The surface this binder covers is mostly one face of a long helix, with a neighboring loop at one end, on an IclR family transcriptional regulator from Pseudodesulfovibrio sp. JC047. The binder is a 94-residue minibinder built from two helices. All the structures and binding effects here come from computer modelling, and none has been measured.

Target sequence: MAKLSSARRVLRVLSILKGNTIHGLSNGEIAKALDESPVNISRALDVLVDEGFSTKLDSGRYALGLQVAKIGYAHINELDMAERRINELRQRTMAGALN

Starting binder: SNEKEQAIKFIQEIIELLEDLLDIADILMIIFAALLFGLKKELEDDGDDEDEDDIKEIKEYIKIYKYIIKELDKKSSRLKKILKDLRKLKKALS

Modelled complex:
């Protein structure tokens, strides 16, 4: 459907931005690489920029945004919190209740 | 008994949570490894001295992605040991 195709386009644009953190890619370069119209790529980039997964540089090119790194840090914290919670349960009555 | 069954169910829920967290960590490590490779390639392509500020920024991102991978790997390794223990506990209660 058109909705699924649009969602796939956003993900494809995000994927091509890997390795383009500093200099980025132009709309035209992305459109050519993905064999998509510039209008469709511009719409996908607007979504990515709005959500922080891409940033528009002063040059007008698009680079990977800070949201990608934030996901990494957030998951590091999730792993740490899970370990802490389980260790707390081990030290309390949960182990005793499990007999 | 109901207490034993409730404990097994609770342990299984924790096991499933840990499995999901570890799966996501594996995927993120792959993504950040690909980003790190791309940054190293950018550094090689732009390695002349004419763009020193860009080189510095690339190196900062390399440090960030290396840190993320290292921490994901370290914490995942510890949780895998806990997961192994939980599976043994569930089996012993079953």
């Amino acid at each position: 459907m058109a909705k699924l195709s649009s969602a796939r386009r956003v993900l494809r644009v995000l994927s091509i931005l890997k390795g383009n953190t500093i200099h980025g890619l132009s709309n035209g370069e992305i459109a050519k690489a993905l064999d998509e119209s510039p209008v469709n790529i511009s719409r996908a980039l607007d979504v990515l920029v709005d959500e922080g997964f891409s940033t528009k540089l002063d040059s007008g090119r698009y680079a990977l945004g800070l949201q990608v790194a934030k996901i990494g840090y957030a998951h590091i914290n999730e792993l740490d919190m899970a370990e802490r919670r389980i260790n707390e349960l081990r030290q309390r009555t949960m182990a005793g209740a499990l007999n | 008994s109901n207490e034993k069954e409730q404990a097994i169910k609770f342990i299984q829920e924790i096991i499933e949570l840990l499995e999901d967290l570890l799966d996501i960590a594996d995927i993120l490590m792959i993504i950040f490894a690909a980003l790190l490779f791309g940054l190293k390639k950018e550094l090689e392509d732009d390695g002349d001295d004419e763009d020193e500020d860009d080189i510095k920024e690339i190196k900062e991102y390399i440090k960030i992605y290396k840190y993320i991978i290292k921490e994901l790997d370290k914490k995942s390794s510890r949780l895998k040991k806990i997961l192994k223990d939980l599976r043994k506990l569930k089996k012993a209660l079953s």

Each round makes substitutions in the current lead, the best design so far, beginning with the starting binder.

Round 1 tries D46K and E57I. Binder Asp46 grazes His23 in the target loop, and Glu57 rests on target Ile22. The pair makes for an essentially unchanged binder in the model. Lys46 now leans on His23 and Ile57 still meets Ile22, so the contact at 57 apparently doesn't need a charge. Neither substitution is kept.

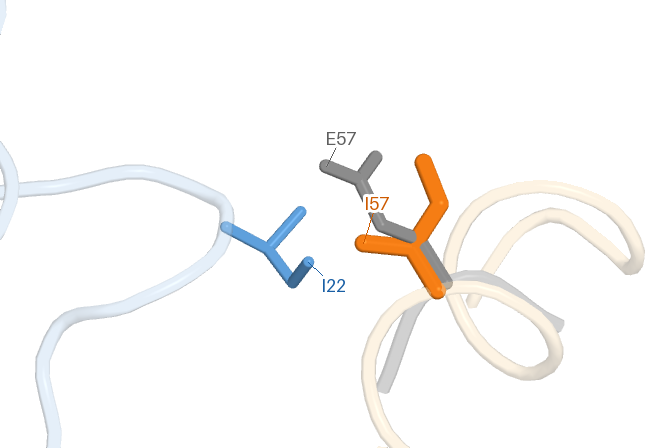
E57I beside target Ile22, with the old side chain in gray, the new one in orange and the target in blue. In every panel, a dashed line is a polar contact in that particular model; only those that persist from model to model count as bonds in the text.

Round 2 combines E42Q, Y65S and L93R. Binder Glu42 skims the target loop from Gly19 to His23, Tyr65 brushes target Leu64, and Leu93 has no steady partner. The variant's predicted affinity decreases. Gln42 skims the same loop, Ser65 loses touch, and Arg93 just reaches target Ala97. Such faint contacts don't explain the drop.

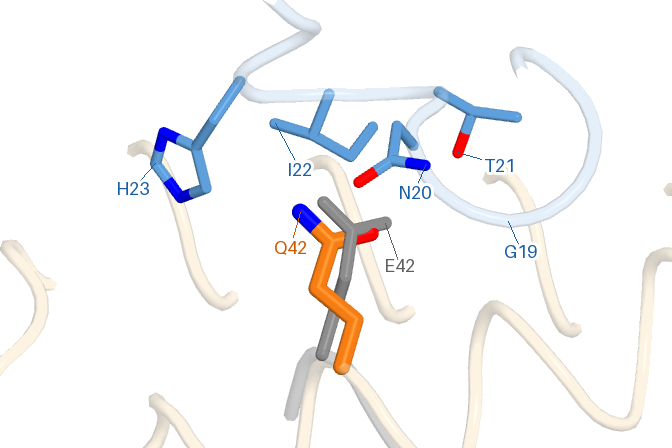
E42Q alongside the target loop from Gly19 to His23.

Round 3 brings I11V, L21K and I82M. Binder Ile11 is off the interface, Leu21 lies on target His75 and hydrogen-bonds to it through its own backbone, and Ile82 sits on target Ile86. Predicted affinity stays near baseline, so the lead stands. Lys21 keeps both interactions and adds a salt bridge to target Glu78, while Met82 also reaches target Glu83. Val11 touches nothing, and binder Ile14 leaves Ile86, which may offset the gains.

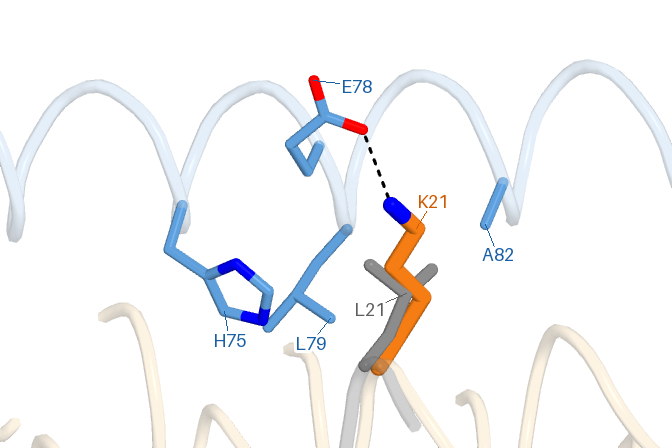
L21K with target His75, Glu78, Leu79 and Ala82.

Round 4 makes L21Y, A25S and L72Q around target His75, which binder Leu21 contacts and Ala25 grazes. Binder Leu72 covers both His75 and target Ile76. The model expects sharply diminished binding. Tyr21 shifts to target Glu78, Leu79 and Ala82, giving up the backbone hydrogen bond. Ser25 bonds to His75, but Gln72 loses Ile76. A polar amide in a greasy contact is one plausible cost, though no substitution is isolated.

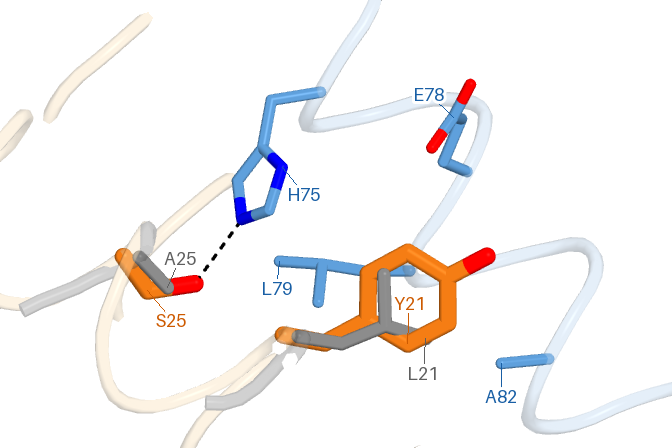
L21Y and A25S near target His75, Glu78, Leu79 and Ala82.

Round 5 tests A7I, E42T, S76L and R78Y. Binder Ala7 has no partner, Glu42 skims the loop, Ser76 brushes target Leu79, and Arg78 forms a salt bridge with target Glu83. The set makes for a worse predicted binder. Ile7 finds target Arg92 and Leu98, Thr42 grazes only His23, and Leu76 loses contact. Tyr78 hydrogen-bonds to target Arg90, but the Glu83 bridge goes, as does binder Asp85's bridge to Arg90. The lost charge pairs may outweigh the new packing.

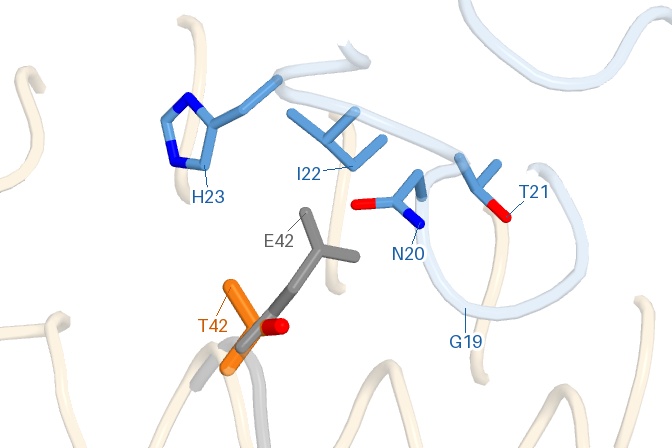
E42T next to target residues Gly19 through His23.

Round 6 introduces F32Y, A34S and E50Y. Binder Phe32 lies on target Val68, Ala69 and Gly72, while Ala34 and the loop residue Glu50 have no steady partners. Computed affinity increases, and this becomes the current lead. Tyr32 hydrogen-bonds to the backbone of Val68 and Gly72, Ser34 bonds to target Lys18, and Tyr50 covers target Ile22 and His23. Glycine leaves the helix backbone exposed, which probably suits a ring tipped with a hydroxyl, but any of the three could contribute.

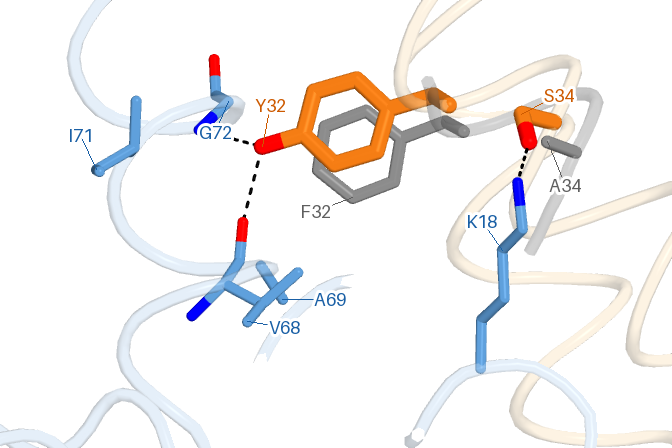
F32Y and A34S with target Lys18, Val68, Ala69, Ile71 and Gly72.

Round 7 tries E57N, I58M and Y65F. Binder Glu57 and Ile58 both press on target Ile22, and Tyr65 now grazes target Val68 and Ala69. Relative to the new lead, these lower predicted affinity. Met58 holds Ile22, but the shorter Asn57 hardly reaches it and Phe65 has no steady contact. Binder Glu42 also loses the hydrogen bonds it makes to target Thr21 in the lead, so a looser hold on the loop is a likely cause.

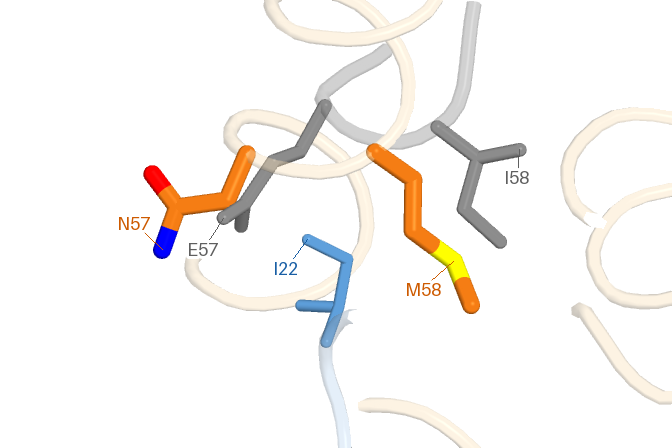
I58M and E57N around target Ile22.

Round 8 combines L21T, Y32L, Y65V and Y67V. Binder Leu21 sits on target His75, Tyr32 bonds to the target backbone, Tyr65 grazes Val68 and Ala69, and Tyr67 lies against target Tyr73. Binding is expected to diminish. Thr21 keeps the backbone bond to His75, but Leu32 retains only packing on Val68, and neither valine holds a contact. Removing three aromatic rings probably leaves this stretch of helix poorly covered.

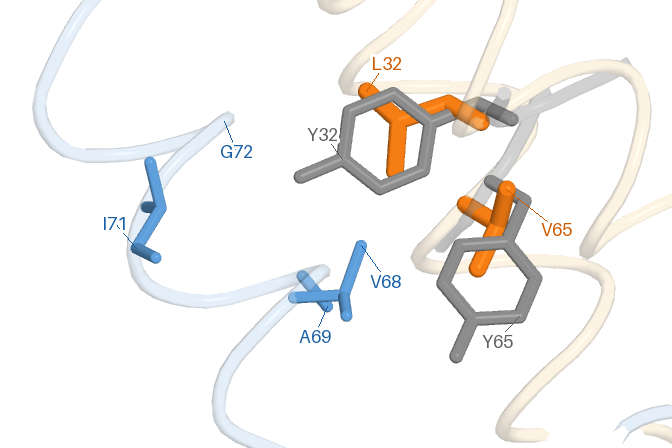
Y32L and Y65V beside target Val68, Ala69, Ile71 and Gly72.

Round 9 pairs S34L with I68E. Binder Ser34 bonds to target Lys18, and Ile68 nestles among target Ala69, Gly72, Tyr73 and Ile76. The model calls this a far worse binder. Glu68 has the same neighbors, but they offer a carboxylate no countercharge, so burying it is probably expensive. Leu34 also loses Lys18, and binder Glu42 loosens from the loop, so the blame may be shared.

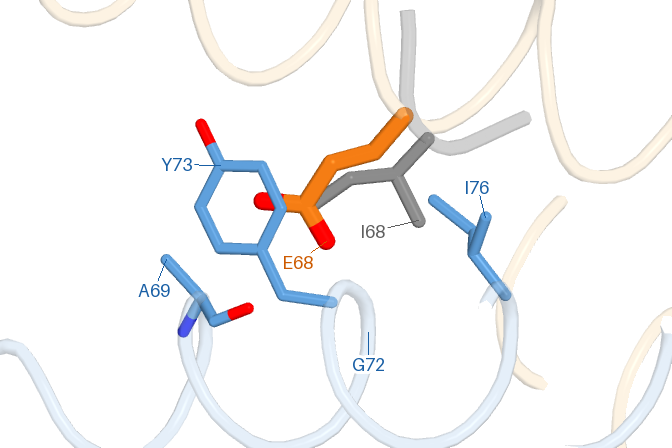
I68E among target Ala69, Gly72, Tyr73 and Ile76.

Round 10 makes L21F and L72I. Both binder leucines touch target His75, and Leu72 also meets target Ile76. Predicted affinity is roughly maintained, and the lead is unchanged. Phe21 preserves the His75 interactions and extends to target Ala82, while Ile72 keeps only Ile76. Either both swaps are tolerated or a gain cancels a loss.

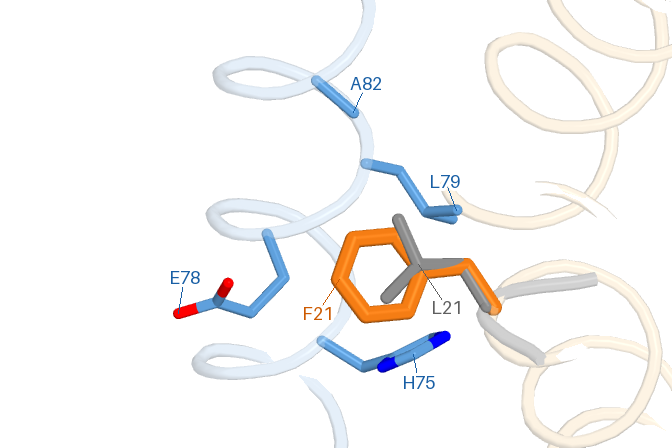
L21F with target His75, Glu78, Leu79 and Ala82.

Round 11 tests I64F, E71I, L72I and S76A on the second helix. Binder Ile64 touches target Tyr73, Glu71 and Leu72 share target Ile76, Leu72 also meets His75, and Ser76 brushes target Leu79. Together they lower modelled affinity. The new Ile71 and Ile72 stay on Ile76, His75 loses its contact from 72, and Ala76 changes little. Phe64 adds target Ala69, while binder Ile68 loses Ala69 and Gly72, and Tyr67 loses Tyr73. The larger ring may be displacing its neighbors.

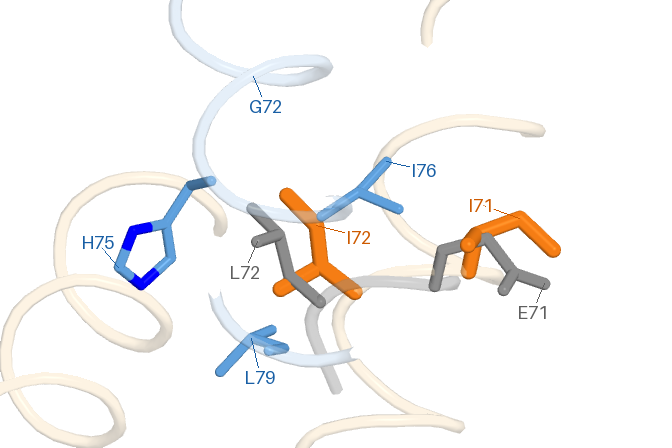
L72I and E71I facing target Gly72, His75, Ile76 and Leu79.

Round 12 brings L35H and I82F. Binder Leu35 lies along target Lys18, and Ile82 sits on target Ile86. The model expects weaker binding. His35 moves to target Leu64, and Phe82 adds target Arg90 while binder Ile14 leaves Ile86. Ile14 also lets go in round 3 with no net penalty, so the lost packing on Lys18 or the rigid ring at 82 seems a likelier cause.

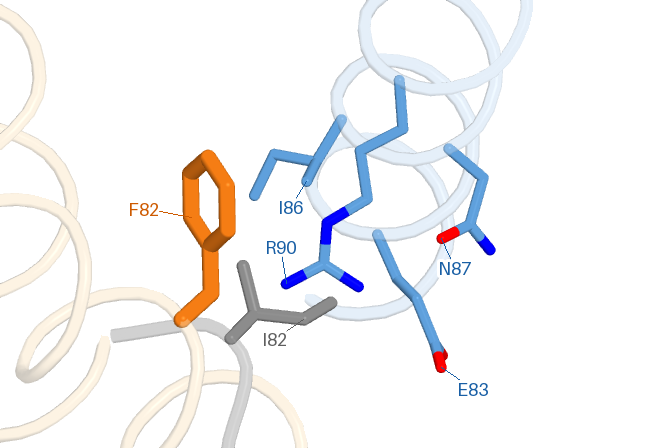
I82F near target Glu83, Ile86, Asn87 and Arg90.

Round 13 tries D54F, E57M and L79Y. Binder Asp54 and Glu57 flank target Ile22, and the binder's Leu79 meets the target's Leu79 and Glu83. These make for a much worse predicted binder. Met57 stays on Ile22, but Phe54 only grazes it. Tyr79 bonds to the backbone of target Leu79 and loses Glu83, while binder Ser34 and Glu42 lose contacts at the far end. The added bulk may shift how the whole binder sits.

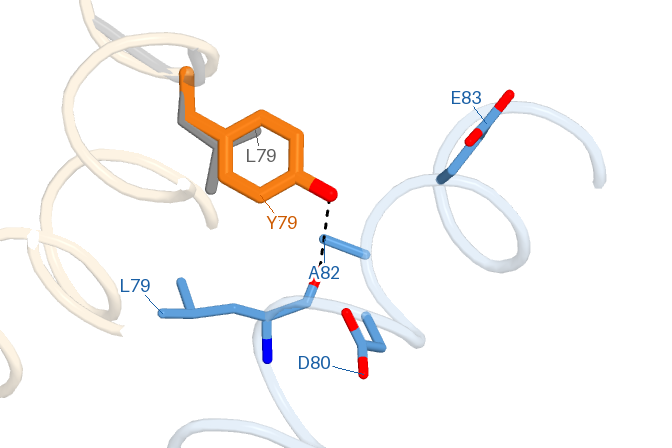
L79Y with target Leu79, Asp80, Ala82 and Glu83, with the old binder overlaid on the new pose.

Round 14 combines G38A, E52K, Y61E and E71A. Binder Gly38 grazes target Gly19, Glu52 has no partner, Tyr61 rests on target Thr21, and Glu71 on target Ile76. Predicted affinity increases, and all four join the current lead. Ala38 now touches target Lys18, Ala71 keeps Ile76, Glu61 hardly reaches Thr21, and Lys52 stays off the interface. Alanine's methyl may fill a gap at 38 and steady the helix, though its share can't be separated.

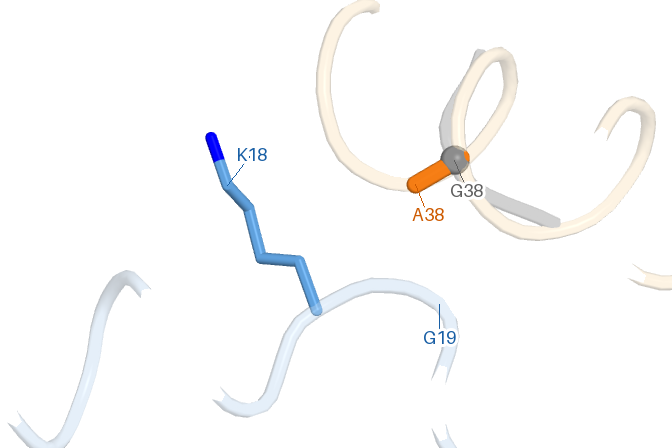
G38A beside target Lys18 and Gly19.

Round 15 makes Y32F and Y50D. Binder Tyr32 bonds to the backbone of target Val68 and Gly72, and Tyr50 covers target Ile22 and His23. The pair lowers computed affinity. Phe32 still packs in place but cannot make those bonds, and Asp50 has no steady contact. Together with round 6, this suggests that at least one of these tyrosines matters, without showing which.

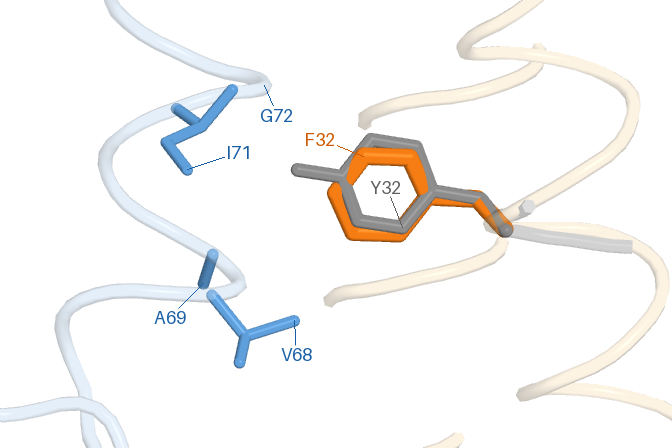
Y32F over target Val68, Ala69, Ile71 and Gly72.

Round 16 tests I24T and I58L. Binder Ile24 touches target His75, and Ile58 lies on target Thr21 and Ile22. The model expects improved binding, and this is the new lead. Both replacements keep the same partners, while binder Leu39 regains Thr21 and Tyr65 settles onto target Val68. The gain may come from a subtly better fit, but the contacts offer no firm explanation.

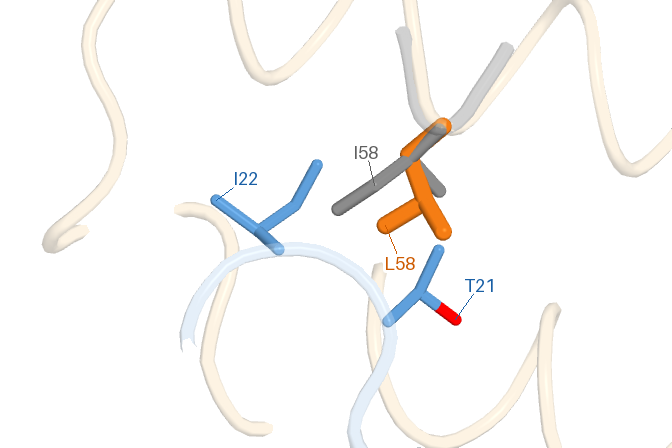
I58L against target Thr21 and Ile22.

Round 17 pairs Y65F with S76W. Binder Tyr65 lies on target Val68 and Ala69, and Ser76 brushes target Leu79. The result is an about equally good predicted binder, so neither is kept. Phe65 holds both contacts, and Trp76 finds no steady partner. In this background the hydroxyl at 65 looks dispensable.

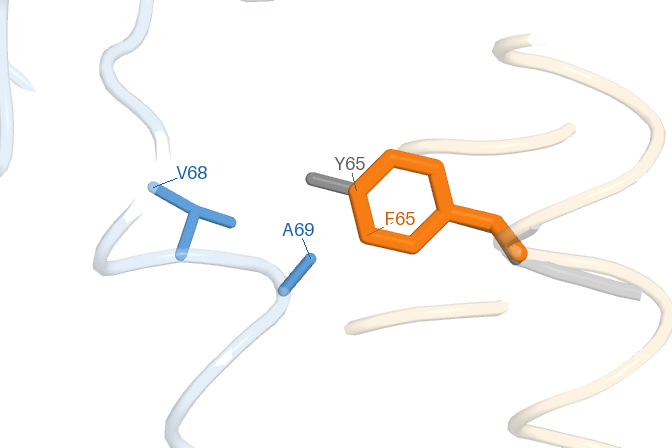
Y65F next to target Val68 and Ala69.

Round 18 tries L21Q, T24Q, Y50W and L72M. Binder Leu21, Thr24 and Leu72 surround target His75, Leu72 also meets Ile76, and Tyr50 covers target Ile22 and His23. Predicted affinity decreases steeply. Yet the contacts persist, with both glutamines on His75, Trp50 adding a hydrogen bond to His23, and Met72 adding target Gly72. They don't explain the drop, although confining three flexible side chains around His75 could be costly.

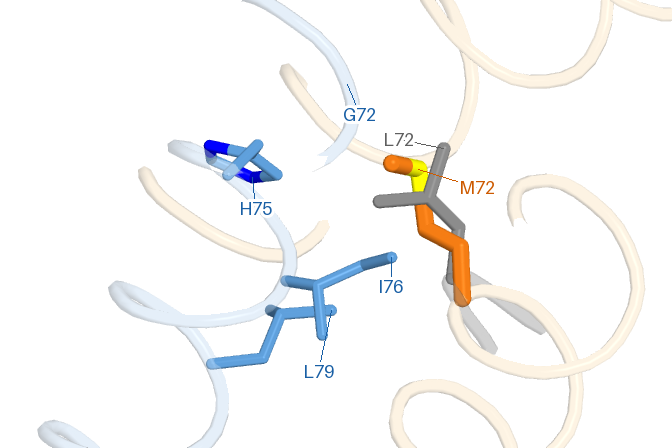
L72M with target Gly72, His75, Ile76 and Leu79.

The best design overall is the lead from round 16, carrying I24T, F32Y, A34S, G38A, E50Y, E52K, I58L, Y61E and E71A. It is predicted to bind far better than the starting binder, with a confidently modelled interface.

Final binder: SNEKEQAIKFIQEIIELLEDLLDTADILMIIYASLLFALKKELEDDGDDYDKDDIKELKEEIKIYKYIIKALDKKSSRLKKILKDLRKLKKALS

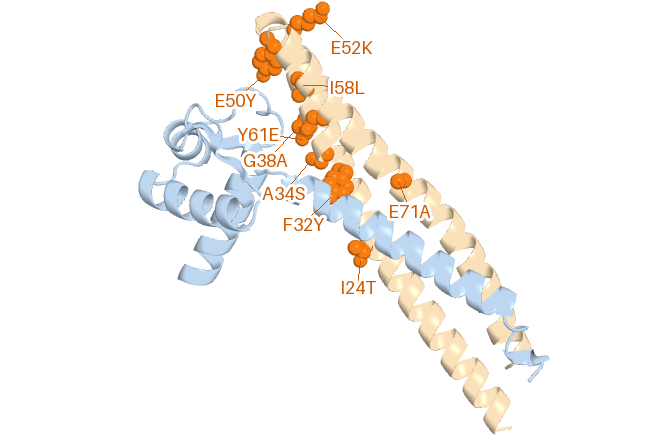
The whole final complex, with the target in pale blue, the binder in pale orange and side chains that differ from the start as orange spheres.

Along the target helix, the predictions favor a mostly nonpolar binder face: Ile68 and Leu72 over target Gly72 to Ile76, Tyr67 against target Tyr73, a ring at 65, and Leu79 and Ile82 toward target Glu83 and Ile86. Binder Tyr32 adds hydrogen bonds to the exposed target backbone. Charge is favored where it has a partner, with binder Lys75, Arg78 and Asp85 meeting target Asp80, Glu83 and Arg90.

At the target loop, the favored arrangement puts binder Ser34, Leu35 and Ala38 around Lys18, Glu42 hydrogen-bonded to Thr21, and Tyr50 and Leu58 on Ile22.

The predictions disfavor designs with a charge at binder position 68, glutamine or methionine at 72, loss of the tyrosines at 32 and 50, or aromatic bulk at 54, 64, 79 or 82. These substitutions all come in groups, so each warning is an inference. Extra contacts alone are a poor guide, since several variants gain them with no predicted benefit.